The target is a phage integrase SAM-like domain-containing protein from Chitinophaga skermanii.

Target sequence: MHTTIFKEIWQRDIMPLQGTTIKTQTRQLTNEIVAVTGTHLTRISSNHRESSIPYEKFEIVFNELLKNGTITRKQIDTLNKSIHPKIRAASIMMAVFVKVKGTHYIHETGELVWLDSF

Starting nanobody, numbered sequentially along the chain: QVQLQESGGGLVQAGGSLRLSCAASGSTFIIINMGWYRQAPGKEREFVAGINLNLDANYADSVKGRFTISRDNDTVYLQMNSLKPEDTAVYYCAAKLFRGGGTVNREIYWGQGTQVTVSS

Modelled complex:
């Protein structure tokens, strides 16, 4: 079940981002990750604005990444409109997913690739 | 069309070492995963070791601590130490490609195989 797999990835790779600073892939904008709970990730953007991104937005994006083997920021933005459409977070979500073990970001095409294992 | 060419197989006494190499050529796509499988007579092909673009390696339990996989661009190596007779098999290079813009990259490309024989 995809839900079980993403909860493990959330705990292993995303929750430890709390207290760190990460940068968006294209514009290298700084985001301070101030909280990661079982239900959301909260960050302070380079504009000094705090916002929270629900776990469910990350889960839908991860499921699409596994299904297609790849995902772009534009595709993340499209998926985000289907759930909590007022929360626009594609750039920070990509920056978070780049920290997930098993992903690889291709700067030339803007694609995040699920590398798989054999 | 990608071609995988293995080398380095042969006959070795138990406790010895071999180093396998596999060079990929003819690919216009990024090779996201490279690795090794093996198949002994009468048995199913089994995973040995893999390594991805981020150089994260993974191993079958039966070879952990004895085998080391490494990668340089589109060439993958398998250093096999402390070889045992049960390591005797045909070793196959494997690769997964990223086709870009696509939805599926599940296809595994295989080499022709190289024989490893470990005598007791």
């Amino acid at each position: 079940m995809h839900t079980t797999i993403f909860k493990e990835i959330w705990q292993r790779d995303i929750m430890p981002l709390q207290g760190t600073t990460i940068k968006t892939q294209t514009r290298q904008l700084t985001n301070e990750i101030v909280a990661v709970t079982g239900t959301h990730l909260t960050r302070i953007s380079s504009n000094h604005r705090e916002s929270s991104i629900p776990y469910e937005k990350f889960e839908i994006v991860f499921n699409e990444l596994l299904k297609n083997g790849t995902i772009t920021r534009k595709q993340i933005d499209t998926l985000n409109k289907s759930i909590h459409p007022k929360i626009r977070a594609a750039s920070i979500m990509m920056a978070v997913f780049v920290k997930v073990k098993g992903t690889h970001y291709i700067h030339e095409t803007g694609e995040l690739v699920w590398l798989d294992s054999f | 069309q990608v071609q995988l060419q293995e080398s380095g197989g042969g006959l070795v006494q138990a406790g010895g070492s071999l180093r396998l190499s596999c060079a990929a050529s003819g690919s216009t796509f990024i090779i996201i995963n490279m690795g090794w499988y093996r198949q002994a007579p009468g048995k199913e092909r089994e995973f040995v070791a893999g390594i991805n673009l981020n150089l994260d390696a993974n191993y079958a339990d039966s070879v952990k601590g004895r085998f080391t996989i490494s990668r340089d661009n589109d060439t993958v190596y398998l250093q096999m130490n402390s070889l045992k007779p049960e390591d005797t098999a045909v070793y196959y290079c494997a690769a997964k490609l990223f086709r870009g813009g696509g939805t599926v990259n599940r296809e595994i490309y295989w080499g022709q195989g190289t024989q490893v024989t470990v005598s007791s």

All structures and outcomes here are computed, with a predicted interface score deciding each comparison and nothing measured in the lab.

## Positions 52 and 102

What does Asn52Ile/Gly102Ser, spanning CDR2 and CDR3, do to the starting design? Predicted affinity decreases sharply, and the start remains the baseline. Originally, Asn52 rests against target Leu115, while Gly102 grazes target Asn68 and Thr70. The candidate cannot be placed reliably, so neither mutation can be singled out.

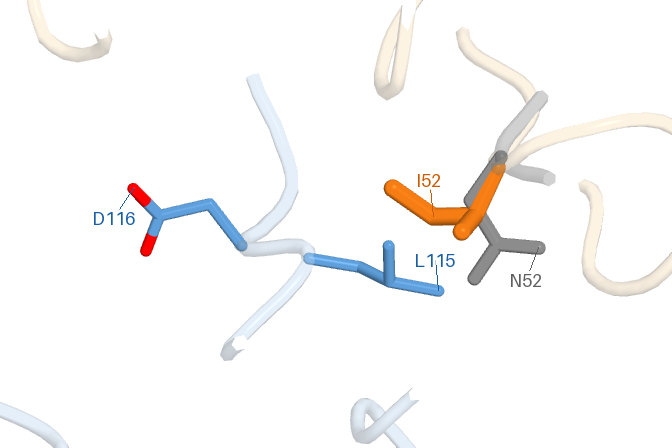
Asn52Ile laid onto the earlier pose near target Leu115 and Asp116, with the old side chain gray, the new one orange and target residues blue. In every panel, a dashed line is a polar contact in that particular model; the text follows the consensus of the predictions, so the two can differ.

## Lysine at 52

How does Asn52Lys fare? It is predicted to improve binding and becomes the baseline. Lysine keeps the packing on target Leu115, adds packing on Ser117, and hydrogen-bonds to Ser117 and the Leu115 backbone. Its longer reach may outweigh the hydrogen bonds that binder Asn33 and Asn54 lose.

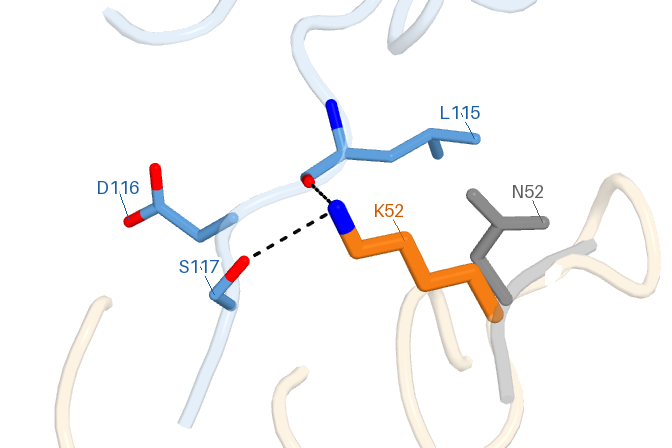
Asn52Lys with target Leu115, Asp116 and Ser117.

## Histidine at 35

What follows from Gly35His in CDR1? Computed binding goes down steeply, so the baseline stands. Gly35 lies at the edge of contact with target Phe118, and the histidine candidate has no dependable pose. A ring here probably takes space that Phe118 needs.

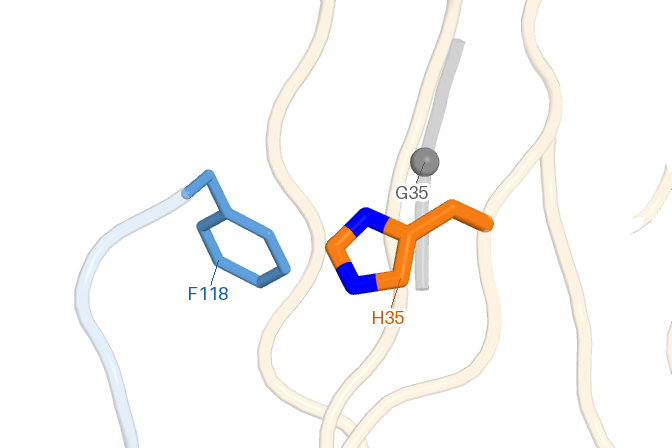
Gly35His with target Phe118.

## Positions 52 and 53

How does the CDR2 pair Lys52Asp/Leu53Ile compare? It is superior by the score, and both mutations carry forward. Aspartate gives up lysine's hydrogen bonds but still touches target Leu115, while isoleucine, like leucine, sits against target His104 and Leu115.

Binder Asn54 regains hydrogen bonds to target His104 and the Thr103 backbone, and binder Asn58 gains one to the Phe118 backbone, though binder Asn33 and Lys96 each lose one. The loop may be seated better, but the credit belongs to the pair.

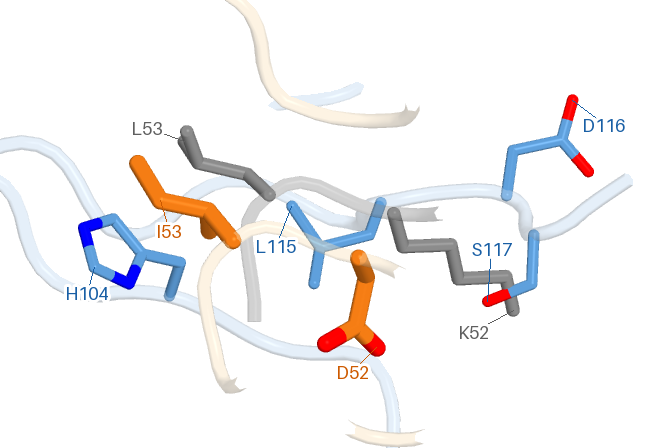
Lys52Asp/Leu53Ile with target His104, Leu115, Asp116 and Ser117.

## Isoleucine at 95

What is the effect of Ala95Ile in CDR3? Predicted affinity is essentially unchanged, and alanine stays. Both residues only skim target Phe118, so the extra bulk adds no real contact.

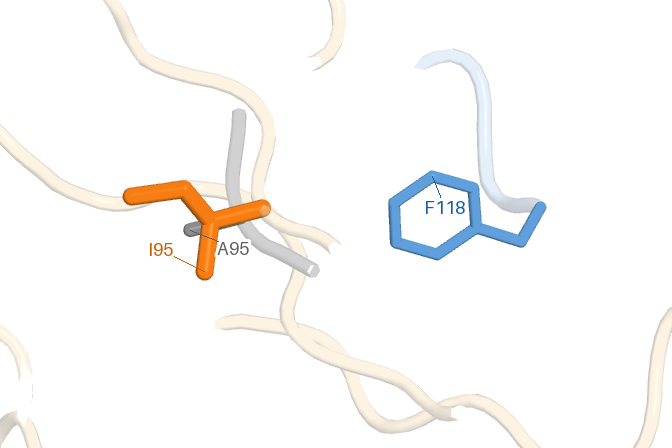
Ala95Ile with target Phe118.

## Leucine at 33

What happens with Asn33Leu in CDR1? It is predicted to impair binding and is dropped. Asparagine hydrogen-bonds to the target Leu115 backbone and contacts Phe118, whereas leucine lies against Ser117 and Phe118. Binder Lys96 trades its salt bridge and hydrogen bond with target Asp116 for a hydrogen bond to the Ser117 backbone, and binder Asn58 loses its bond to Phe118. Leucine may be nudging the target's tail out of position.

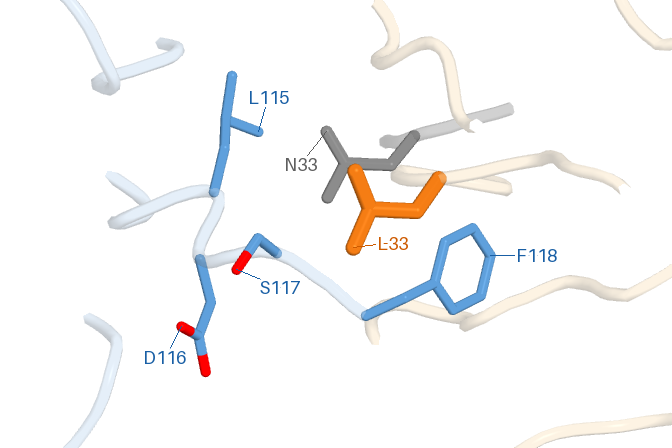
Asn33Leu with target Leu115, Asp116, Ser117 and Phe118.

## Proline at 53

Where does Ile53Pro rank? It is inferior by the score, so isoleucine remains. Proline keeps the contacts with target His104 and Leu115. Binder Asn33 gains a hydrogen bond to the target Asp116 backbone, but binder Asn58 loses its bond to Phe118. Proline's rigid ring may bend CDR2 unfavorably.

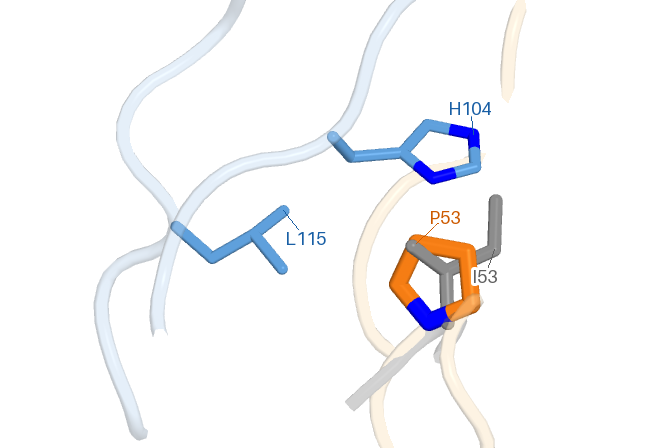
Ile53Pro with target His104 and Leu115.

## Arginine at 30

What does Ile30Arg in CDR1 do? Computed binding holds level, and the baseline is kept. Arginine preserves the packing on target Ile106 and adds a salt bridge to target Glu108. An exposed charge pair competes with water, which may explain why it adds nothing.

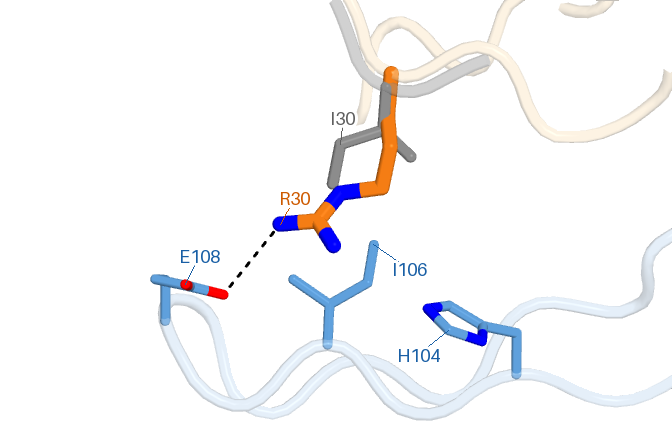
Ile30Arg with target His104, Ile106 and Glu108.

## Valine at 103

How does Thr103Val in the binder's CDR3 fare? It ties by the score and is not adopted. Threonine and valine are similar in shape, and each just brushes target Asn68, suggesting the hydroxyl matters little.

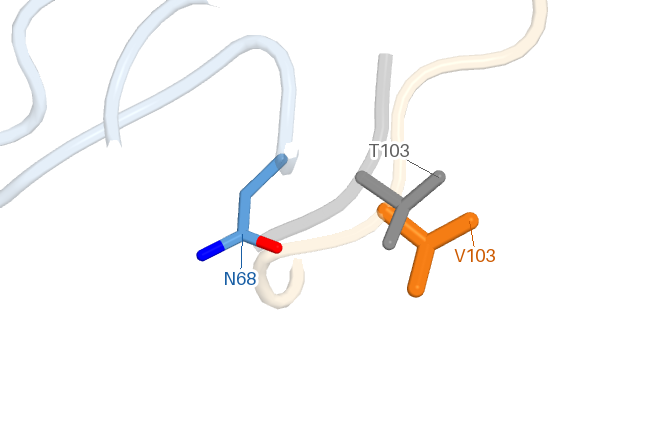
Binder Thr103Val with target Asn68.

## Leucine at 104

What comes of Val104Leu, also in CDR3? Predicted affinity stays about the same, so valine is retained. Either residue hydrogen-bonds to target Asn68 from backbone to backbone, a contact that does not require a particular side chain.

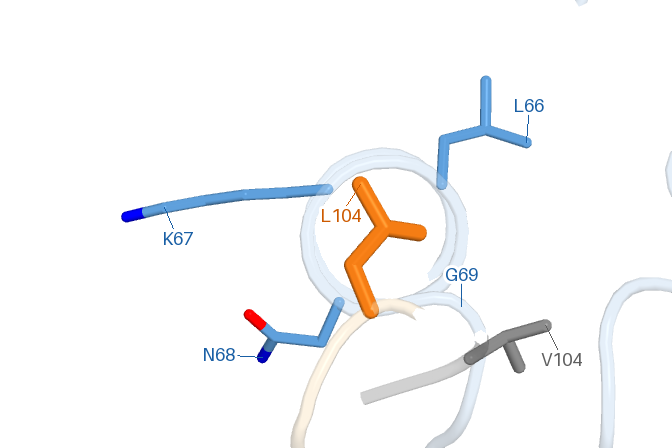
Val104Leu with target Leu66, Lys67, Asn68 and Gly69, the old binder laid onto the new pose.

## Isoleucine at 33

How does Asn33Ile compare? Computed binding goes down, and asparagine stays. Like leucine, isoleucine contacts target Ser117 and Phe118 while forfeiting the hydrogen bond to Leu115. The salt bridge from binder Lys96 to target Asp116 and the bond from binder Asn58 to Phe118 vanish again, suggesting that both isomers disturb the tail alike.

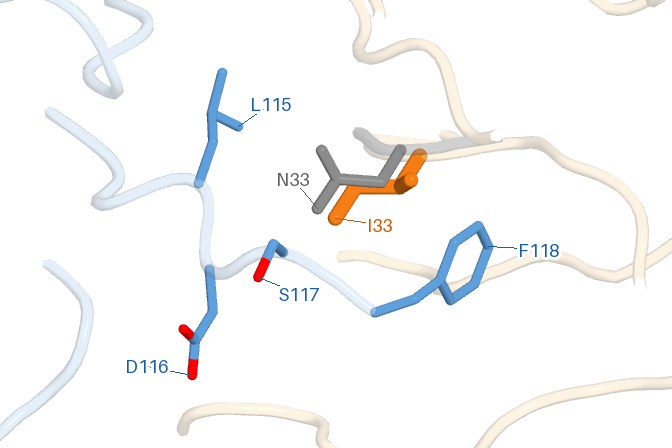
Asn33Ile with target Leu115, Asp116, Ser117 and Phe118.

## Positions 54 and 102

What does Asn54Phe/Gly102Leu do? It is far inferior by the score and is discarded. In the baseline, Asn54 hydrogen-bonds to target His104 and the Thr103 backbone, and Gly102 lies close to target Asn68, Thr70 and Glu111. The candidate has no trustworthy pose. Phenylalanine cannot make those hydrogen bonds and leucine might crowd CDR3, but their effects cannot be separated.

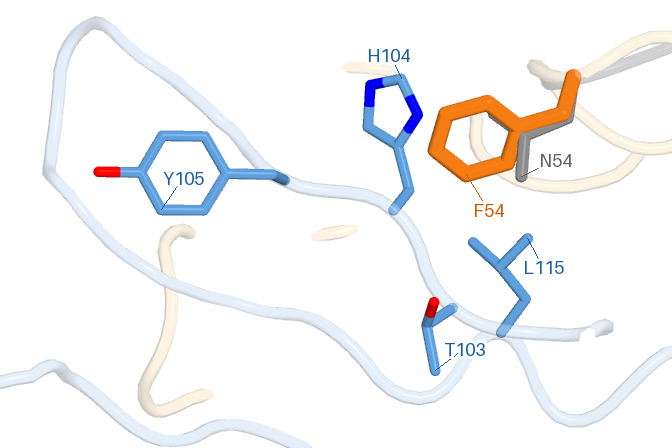
Asn54Phe laid onto the earlier pose, with target Thr103, His104, Tyr105 and Leu115.

## Positions 102 and 104

What is the result of Gly102Asn/Val104Thr? Computed binding scarcely moves, and neither mutation is kept. Asn102 makes no lasting target contact, while Thr104 leans on target Asn68 in place of valine's backbone hydrogen bond. Glycine at 102 therefore appears replaceable, at least in this pairing.

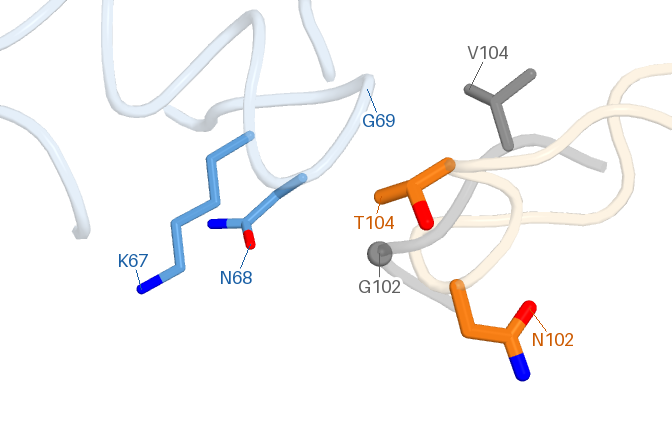
Gly102Asn/Val104Thr with target Lys67, Asn68 and Gly69, the old binder laid onto the new pose.

## Alanine at 30

How does Ile30Ala fare? Predicted affinity decreases, leaving the baseline as it is. Alanine loses the contact with target Ile106 that both isoleucine and arginine make. This position seems to need enough carbon chain to reach that hydrophobic residue.

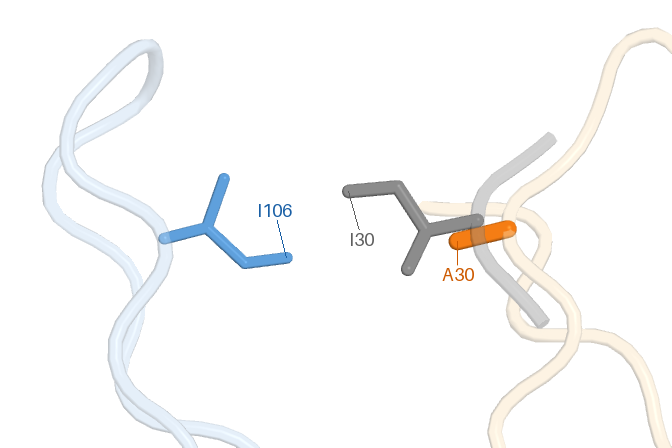
Ile30Ala with target Ile106.

## Valine at 33

What happens with Asn33Val? Computed binding goes up, and this candidate becomes the baseline. Valine replaces the hydrogen bond to target Leu115 with packing across Leu115, Ser117 and Phe118. Unlike leucine and isoleucine, it leaves the bonds made by binder Lys96 and Asn58 intact. Being one carbon smaller, it probably fills the space without displacing the tail.

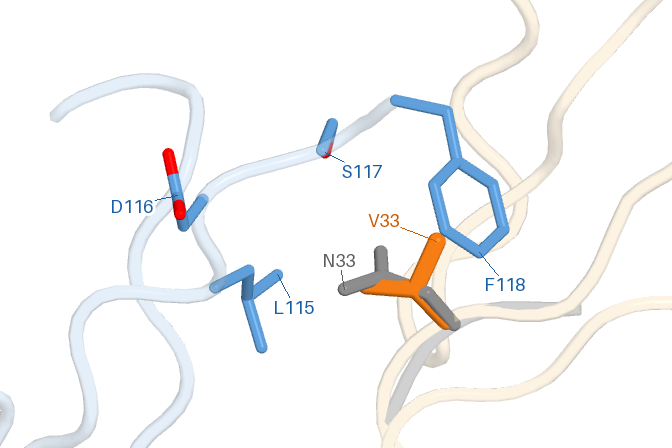
Asn33Val with target Leu115, Asp116, Ser117 and Phe118.

## Asparagine at 35

Where does Gly35Asn rank? It is predicted to impair binding severely, so glycine stays. Asparagine presses on target Phe118, which glycine hardly reaches, and binder Tyr37 gains a hydrogen bond to that residue's backbone. However, binder Phe47 and Asn58 lose hold of Phe118, and binder Val33 loses target Ser117. As with histidine, a side chain here seems to intrude on the Phe118 pocket.

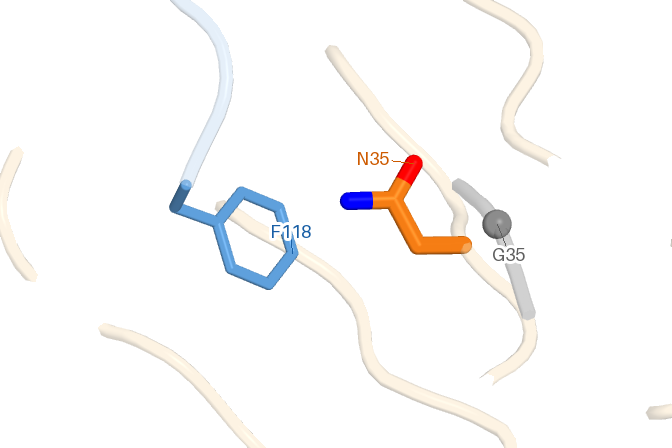
Gly35Asn with target Phe118.

## Glycine at 98

What does Phe98Gly in CDR3 do? The candidate is inferior by the score and is set aside. The phenylalanine ring covers target Ile106, Glu111 and Val113, whereas glycine merely grazes Thr70 and Val113. Binder Gly101 and Gly102 also lose their backbone hydrogen bonds to Glu111, so the ring may help position the loop as well.

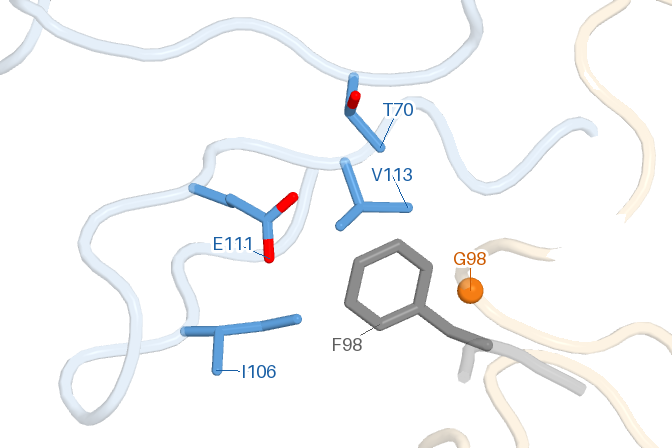
Phe98Gly with target Thr70, Ile106, Glu111 and Val113.

## Tyrosine at 98

How does Phe98Tyr compare? Predicted affinity increases, making this the new baseline. Tyrosine keeps the ring's contacts, extends to target Thr109, and hydrogen-bonds to Thr109 and Glu111. The added hydroxyl appears well suited to the polar rim of this hydrophobic patch. Nearby, binder Gly102 switches its backbone hydrogen bond from target Glu111 to Thr70, and binder Thr103 forms one with target Asn68.

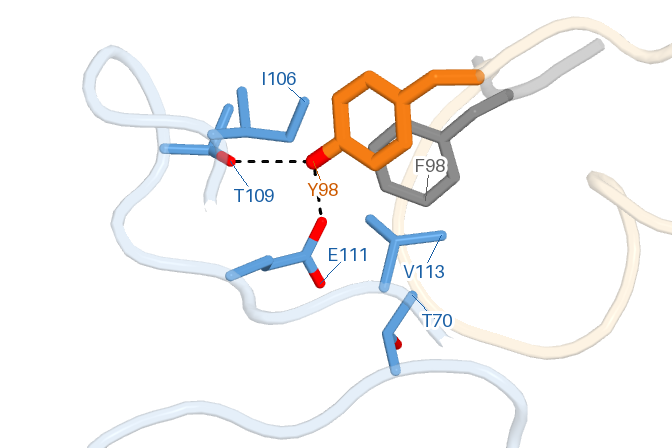
Phe98Tyr with target Thr70, Ile106, Thr109, Glu111 and Val113.

## Tryptophan at 50

What follows from Gly50Trp in CDR2? Computed binding goes down sharply, and the mutation is rejected. Glycine makes only slight contact with target Phe118, while tryptophan lies against both Ser117 and Phe118. Yet binder Phe47 and Asn58 lose their contacts with Phe118, and binder Asp56 leaves target Lys101. The large ring probably pushes Phe118 from its seat.

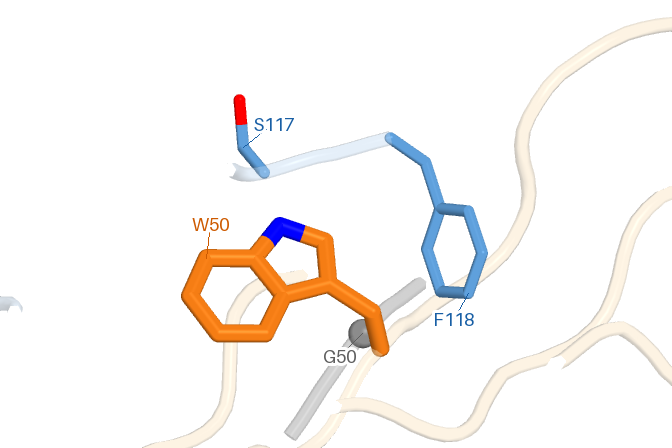
Gly50Trp with target Ser117 and Phe118.

## What this target wants

The best design overall carries Asn33Val/Asn52Asp/Leu53Ile/Phe98Tyr. It is far superior to the start by the score, with a confidently predicted interface.

Final nanobody: QVQLQESGGGLVQAGGSLRLSCAASGSTFIIIVMGWYRQAPGKEREFVAGIDINLDANYADSVKGRFTISRDNDTVYLQMNSLKPEDTAVYYCAAKLYRGGGTVNREIYWGQGTQVTVSS

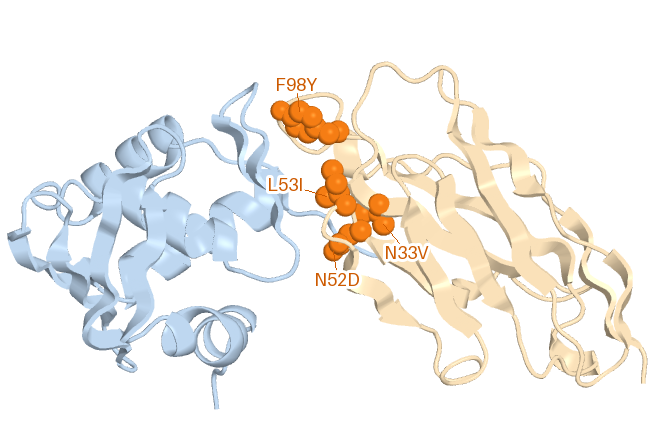
The final complex, with the target pale blue, the binder pale orange and side chains that differ from the start as orange spheres.

The predictions favor a roomy hydrophobic pocket for target Phe118, lined by binder Val33, Tyr37, Phe47, Ala94, Lys96 and Ile108, with glycines at 35 and 50 leaving space. Binder Lys96 supplies a positive charge for target Asp116, and binder Asn58 holds the Phe118 backbone.

Around target Leu115 and His104, the favored binder has hydrophobic Ile32, Asp52 paired with Ile53, and Asn54 for hydrogen bonding. On the patch around target Ile106, Thr109, Glu111 and Val113, the predictions favor a long side chain at binder position 30 and an aromatic ring at 98, preferably with tyrosine's hydroxyl. The CDR3 stretch from 101 to 104 binds largely through its backbone in the models, and the side chain changes tried there bring no gain.

The predictions argue against adding side chains at binder positions 35 or 50, going larger than valine with a hydrophobic residue at 33, placing proline at 53, or trimming away the side chains at 30 and 98.